An aspartate sits among the greasy side chains of one helix on this target, an Rrf2 family transcriptional regulator from Spirochaetota, placing a negative charge in a largely hydrophobic site. The starting minibinder, 63 residues long, lay across that site with two helices and the loop between them.

Target sequence: MRLTTKGRYGVRAVVNLAAAVGNEPISISYIAKKEQLSPEFLEQIFFRLKKAGLIRSVRGPKGGFVLNYKPSEISVKTILDAVGEPLFPAPCADHGTKACPQQEGCLISPIWQDFYELMRKYLSAISLKDIVENKRVPAGLPAAR

Starting binder: ASEEEARIRRIIEIMRRQARRFLLELLGGDTDNPWDTEGIAEAFREMYRRFMRELDRRRRARD

This is the structural model for those sequences.
């Protein structure tokens, strides 16, 4: 299971907002230029982040976007949920319902549930502050350049 | 019995490797995972122990 472009760029975009001195508004065009990303794709990401309440728009010539919360209050899990990054979907969830014929007595479903909960808890424990301060993130994170 | 144990062990190891790869891609890193891998490794060991207890319970219930 691999991280999609939505997850990577969602995290990179929010890191740019968190790195802004004094919580200054940051424009999509600035981030797109700095990160060498499509402005149209960033607009989709920011639309989702705003719908989730993680950011708000600021109007005017020095406008852009700001975080609605402190970096310590935003987890990696929250960012991934906001951008719609699927987190380790169960094999049985591909039908849009829990239509697995082996649901009763199945050992795979409980193993997957434990794995999902483990990953959910772990990603929920990593804050945006942890990423910005680079305490647990190696040098060369693509968004950092 | 030992076949079921080996299958569960393989599935959990696959999930552990997937989790490690996902975290590296999300947060960056080299071959030496920069995140607290001992904490997550212990969580996977506990998950394995829980499933071995459940498997034993099912064997006893069938008898």

Every structure and every change in binding described here came from computation, and none was measured in a laboratory. Each design was made from, and compared with, the best one so far, called the reference.

## Design 1: L27E

After L27E, the binder was predicted to bind more loosely. Leu27, on the binder's first helix, had rested against the target's Ile131. The glutamate variant had no reliable pose, so its contacts could not be read, but a charge is plausibly a poor replacement beside a hydrocarbon side chain. The starting binder remained the reference.

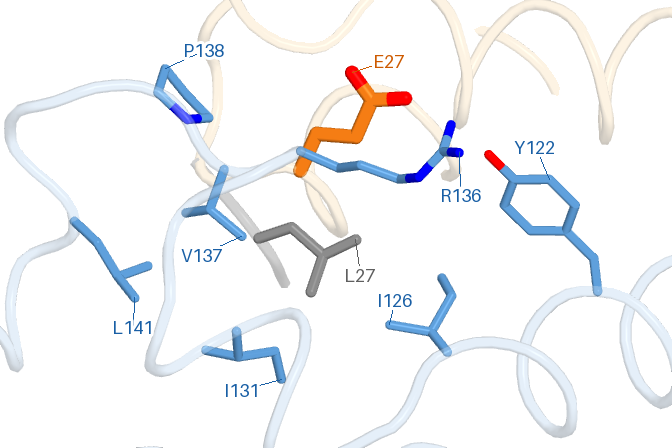
L27E laid onto the earlier pose near the target's Ile126 and Ile131, with the old side chain gray, the new one orange and target residues blue. The close-ups each come from a single predicted structure, whose polar contacts are dashed; the text counts only contacts that most of the models share.

## Design 2: R50K

When the binder underwent R50K, its complex with the target was predicted to form more readily. On the second helix, Arg50 had made a salt bridge with the target's Asp114, and lysine preserved it. Elsewhere, the binder's Leu27 lost touch with the target's Ile131. These contacts did not explain the gain. The Lys50 design became the reference.

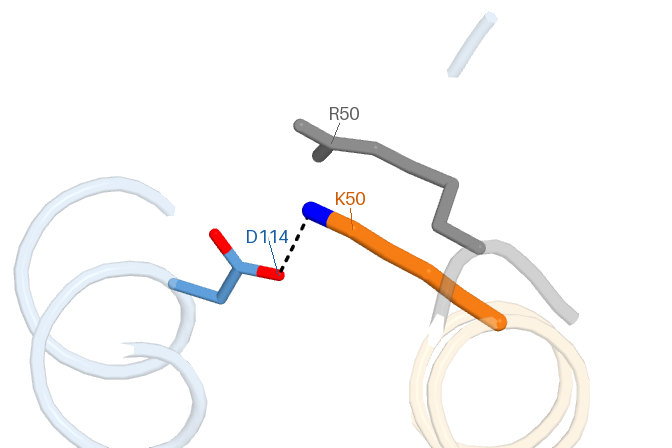
R50K beside the target's Asp114.

## Design 3: A43Y

Swapping in A43Y left a far weaker predicted binder. Ala43, on the second helix, had set its methyl group against the target's Leu118. No dependable pose emerged with tyrosine, whose large ring may have lacked room where the helices met. Alanine stayed.

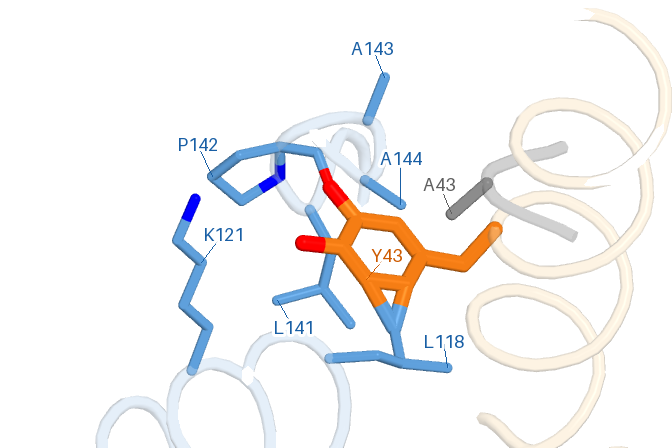
A43Y with the target's Leu118, Lys121 and Leu141.

## Design 4: I11R

Next came I11R, which hurt predicted binding. Ile11, on the first helix, had touched the target's Ile108. Arginine kept that contact and reached the target's Trp112 too, while the binder's Trp35 lost the target's Val137. Bringing a charge into hydrophobic surroundings may have cost more than the longer reach earned. The mutation was dropped.

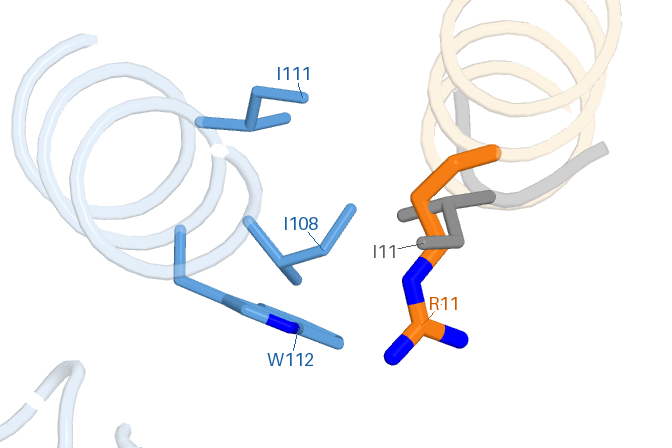
I11R among the target's Ile108, Ile111 and Trp112.

## Design 5: R7L, F22R, F51Q and L55E

The R7L, F22R, F51Q and L55E variant's predicted grip was far looser than before, and its pose was uncertain. On the first helix, Arg7 had touched the target's Ile108, and Phe22 had nestled among the target's Met1, Arg2, Leu3, Leu87 and Leu123. On the second, Phe51 had covered the target's Pro110, Ile111 and Asp114, and Leu55 had met its Leu107.

Putting charges at binder positions 22 and 55 looked costly, but no single mutation could be blamed. None was kept.

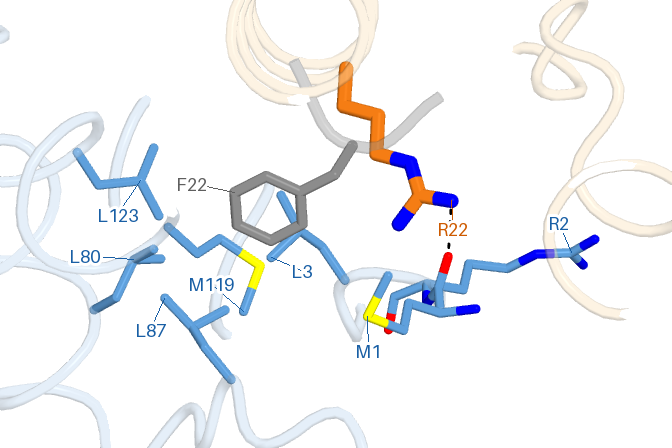
F22R with the target's Met1, Arg2, Leu3, Leu87 and Leu123.

## Design 6: R7E, I12V, M15L and F51I

After R7E, I12V, M15L and F51I, the binder was expected to bind much more loosely. The first helix's Met15 had lain against the target's Ile111, Trp112 and Phe115, while Ile12 only grazed Ile111. The binder's Arg7 and Phe51 had flanked the same patch. Even mild hydrophobic swaps alter shape, but with a charge reversal included and no trustworthy pose, the cause remained open. The reference stood.

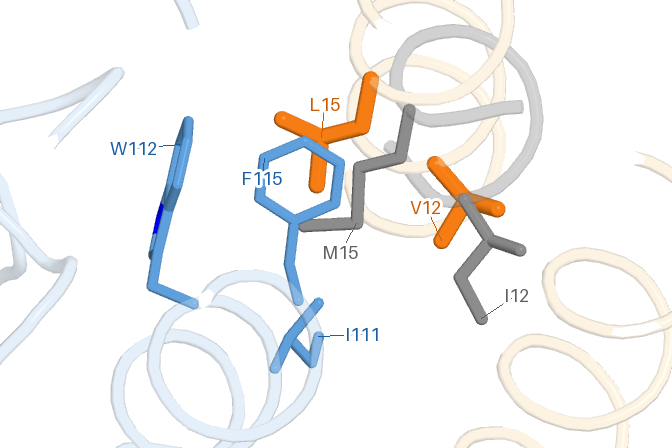
M15L and I12V beside the target's Ile111, Trp112 and Phe115.

## Design 7: M15F

With M15F alone, the complex was predicted to form far less readily, and the binder found no convincing placement. Methionine is unbranched and flexible, which probably let it settle among the target's Ile111, Trp112 and Phe115 in a way that a rigid ring could not. Being hydrophobic was apparently not enough here, and Met15 stayed.

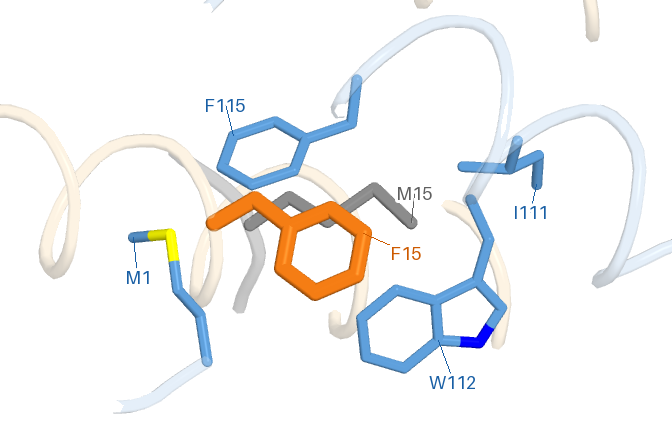
M15F among the target's Met1, Ile111, Trp112 and Phe115.

## Design 8: M15L, L23V, G39T and M47F

Introducing M15L, L23V, G39T and M47F made the binder much weaker in the prediction, again without a reliable pose. Besides Met15, the set replaced the binder's Leu23, which had met the target's Met119 and Tyr122, and Met47, which had met its Asp114 and Phe115. The binder's Gly39 had only brushed the target's tail.

Every design that replaced Met15 fared badly, although leucine was never tested there alone. The set was discarded.

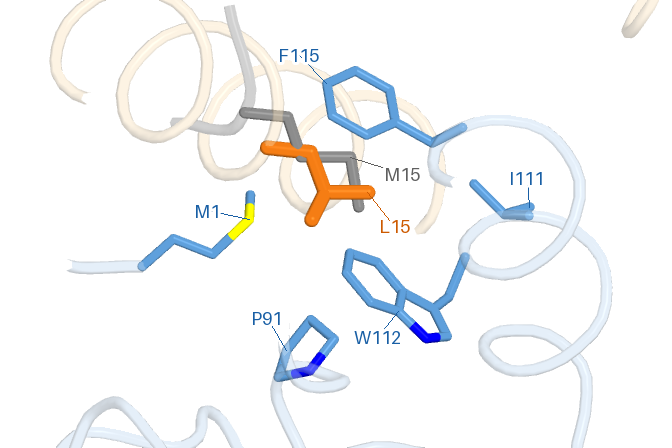
M15L near the target's Ile111, Trp112 and Phe115.

## Design 9: L23W

Consider L23W, which badly hurt predicted binding. Leucine on the first helix had touched both Met119 and Tyr122 of the target. Tryptophan retained Tyr122 but exchanged Met119 for Ile126, and the binder's distant Arg58 stopped packing against the target's Gly105. The bulky indole may have disturbed how the helices sat. Leu23 was retained.

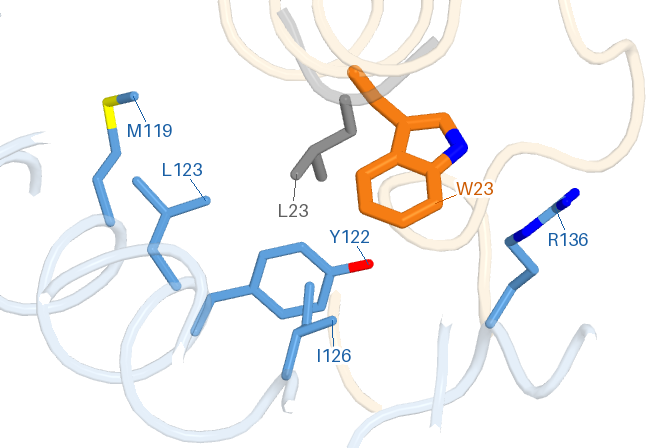
L23W with the target's Met119, Tyr122 and Ile126.

## Design 10: F51Q

The F51Q variant's computed grip was about as tight as before. Phenylalanine had packed against the target's Pro110, Ile111 and Asp114, whereas glutamine kept Ile111 and hydrogen bonded to Asp114. The binder's Arg58 lost its hydrogen bond to the backbone of the target's Gly105, among other small shifts. A polar bond seemed to compensate for the lost ring, but without a gain the reference kept Phe51.

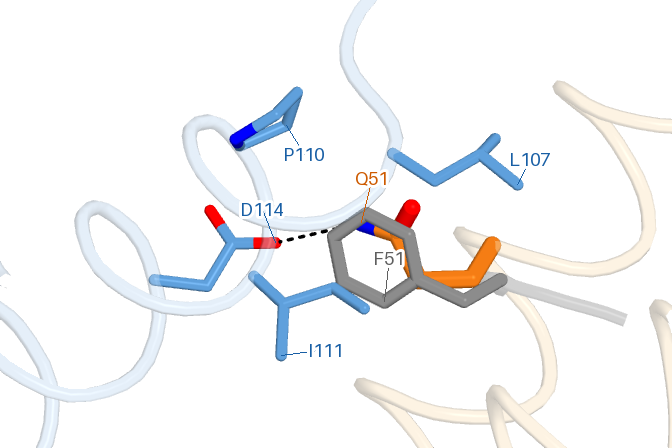
F51Q beside the target's Pro110, Ile111 and Asp114.

## Design 11: E54M

After E54M, the binder was predicted to bind much as before. Glutamate on the second helix had only skimmed the target's Leu107, and methionine did no more. Contacts shifted slightly elsewhere, but this position seemed too peripheral for a hydrophobic side chain to pay off. The mutation was not adopted.

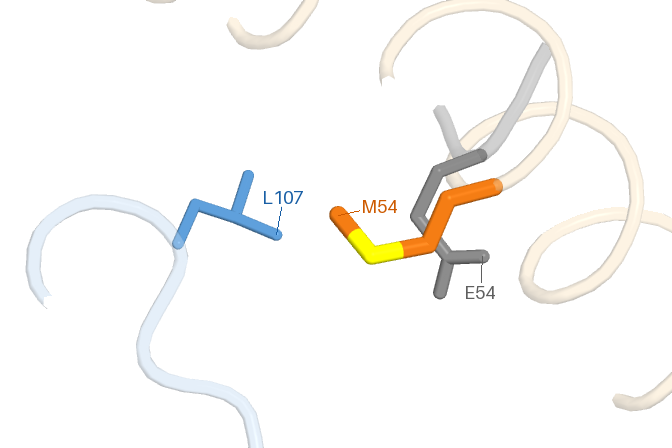
E54M near the target's Leu107.

## Design 12: A19K

Once the binder carried A19K, its complex was expected to form far less readily. Ala19, on the first helix, had faced the target's Phe115 and Met119. The lysine variant gave no settled pose. A likely reason was the cost of burying a positive charge against hydrophobic residues that offered it no partner. The reference was unchanged.

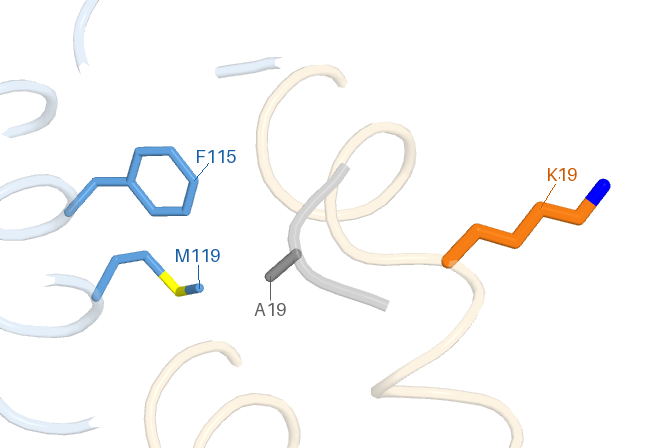
A19K laid onto the earlier pose beside the target's Phe115 and Met119.

## Design 13: I40L

Swapping in I40L produced a stronger predicted binder. Isoleucine, early in the second helix, had touched the target's Tyr122, and leucine reached both Tyr122 and Leu118. The binder's Ile8 and Leu27 also picked up the target's Leu107 and Val76, respectively.

Leucine is the same size as isoleucine but branches farther from the backbone, which probably suited this surface better. This design, carrying R50K and I40L, became the reference.

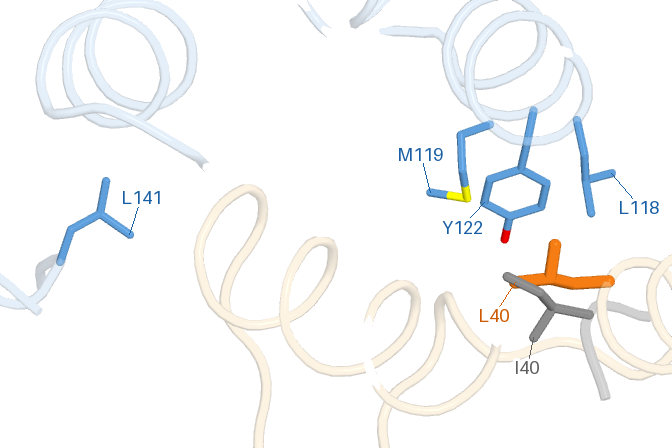
I40L with the target's Leu118, Met119 and Tyr122.

## Design 14: E25I, W35Y, D36E and R58I

Then came E25I, W35Y, D36E and R58I, which together greatly hurt predicted binding. In the binder's loop, Trp35 had made a backbone hydrogen bond to the target's Tyr122 and packed against its Ile126, Asp130, Ile131 and Asn134. Tyrosine instead lay along the target's Arg136, Val137 and Pro138, bonding to the backbone of Arg136.

The binder's Ile25 packed against the target's Leu3, which glutamate had only brushed, but Glu36 made no lasting contact. Its Ile58 gave up arginine's hold on the target's Gly105 and Leu107. Losing the loop's seat may have mattered, though it was not tested separately. Nothing was carried forward.

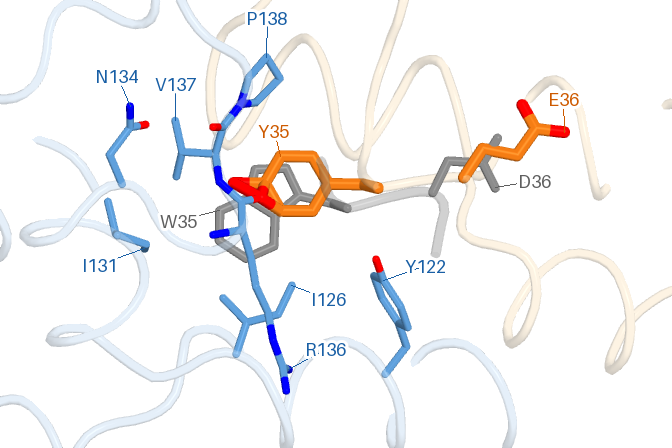
W35Y and D36E near the target's Tyr122, Ile126, Ile131 and Arg136.

## Design 15: I8L, A19L, P34K and D36G

The I8L, A19L, P34K and D36G variant's modelled grip was far looser, and the binder shifted on the target. On the first helix, Leu8 kept the target's Ile111 but lost Leu107, while Leu19 kept the target's Met119 but lost Phe115. In the loop, Lys34 gave up proline's packing against the target's Asn134, and Gly36 had no stable contact.

Removing proline and adding glycine could have loosened the loop, but the effects were inseparable. All were dropped.

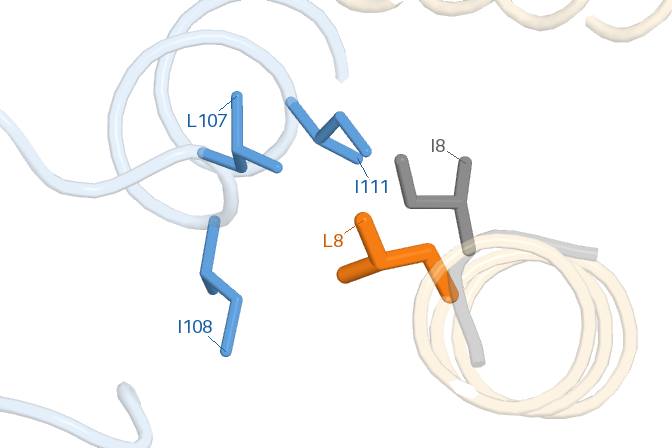
I8L near the target's Leu107, Ile108 and Ile111, with the old binder laid onto the new pose.

## Design 16: M47F

After M47F, the binder was predicted to bind far more loosely. Met47, on the second helix, had touched the target's Asp114, Phe115 and Leu118, and phenylalanine added Ile111. Yet the binder's Ile8, Leu27 and Ala43 lost the target's Leu107, Val76 and Leu118, respectively. In this background, the ring may have gained local contact by unsettling the wider fit. The reference kept methionine.

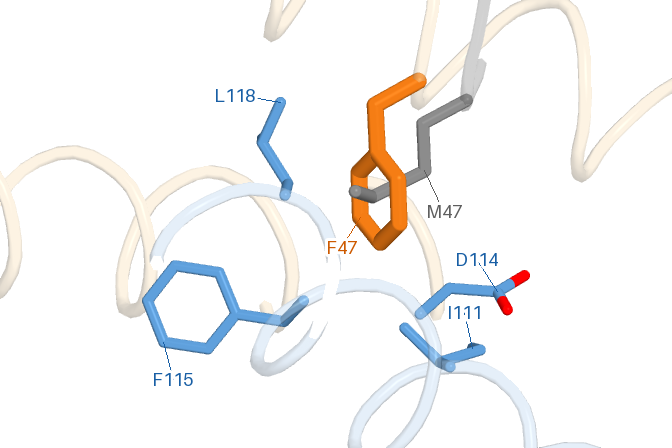
M47F among the target's Ile111, Asp114, Phe115 and Leu118.

## Design 17: F44M

When the binder took on F44M, its complex was predicted to form less readily. Both side chains at this second-helix position touched the target's Phe115 and Leu118, but the binder's Ile8 and Phe51 lost the target's Leu107, and Leu27 lost its Val76. A broad, rigid ring perhaps supported the interface better than a flexible chain. Phe44 stayed.

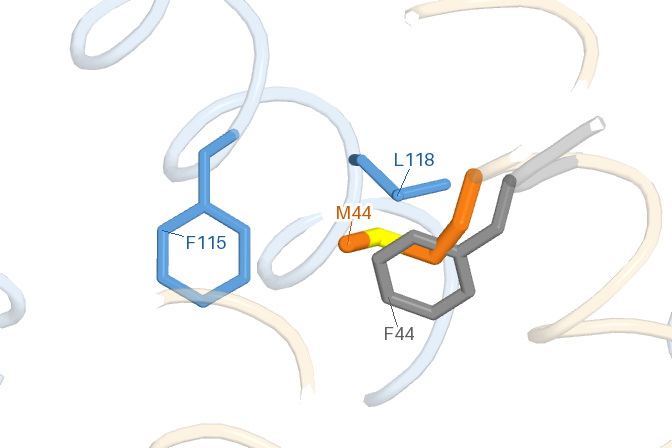
F44M against the target's Phe115 and Leu118.

## Design 18: A19F, F22Y, M47F and F51Q

Swapping in A19F, F22Y, M47F and F51Q left a stronger predicted binder. Where Ala19 had touched only the target's Phe115 and Met119, Phe19 also reached its Met1, Leu118, Tyr122 and Leu123. The binder's Tyr22 kept the target's Met1, Leu3 and Leu123 but lost Leu87. As before, Phe47 added the target's Ile111, and Gln51 traded packing for a hydrogen bond to Asp114. The binder's Thr37 gained a hydrogen bond to the target's Tyr122.

Phe19 was a tempting explanation, since it seemed to fill hydrophobic space, but no design isolated it. M47F had been harmful alone and F51Q neutral, so their effects may have depended on their neighbours. The whole set was kept.

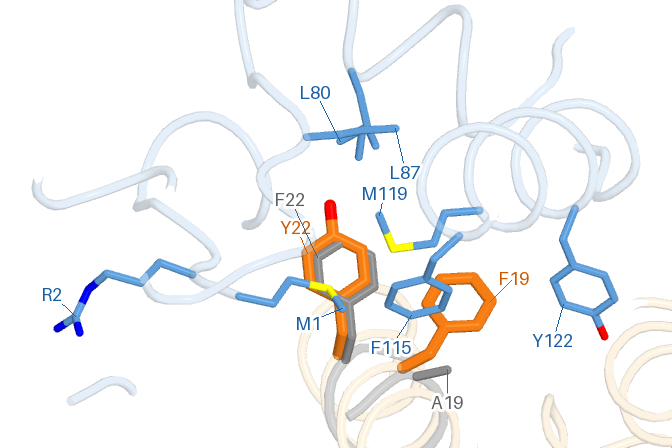
F22Y and A19F with the target's Met1, Phe115, Met119 and Tyr122.

## What the target wants

Design 18 was the best overall, predicted to bind far better than the start, with a confidently modelled interface. It carried A19F, F22Y, I40L, M47F, R50K and F51Q.

Final binder: ASEEEARIRRIIEIMRRQFRRYLLELLGGDTDNPWDTEGLAEAFREFYRKQMRELDRRRRARD

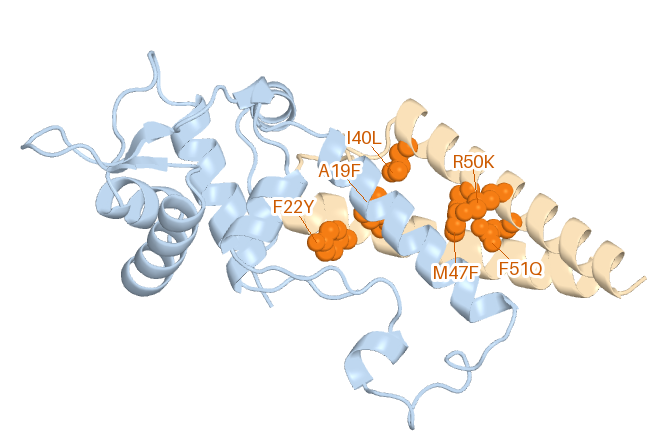
The final complex, with the target pale blue, the binder pale orange and side chains that differ from the start shown as orange spheres.

The predictions favored well-fitted hydrophobic side chains along the target's Ile111, Phe115, Leu118, Met119 and Tyr122. On the binder, that meant flexible methionine at 15, leucine at 23 and 40, and phenylalanine at 44. Phenylalanines at 19 and 47 were favored only as part of a combination. Toward the target's Leu3, Ile126 and Ile131, the best design used an aromatic ring at 22, leucines at 26 and 27, and tryptophan at 35. The target's Asp114 was best served by lysine at 50, with glutamine at 51 an acceptable partner.

The predictions argued against charges at binder positions 11, 19 and 27, against bulky rings at 15, 23 and 43, and against phenylalanine at 47 on its own. Extra contacts at one position were no guarantee of better predicted binding when the rest of the interface gave ground.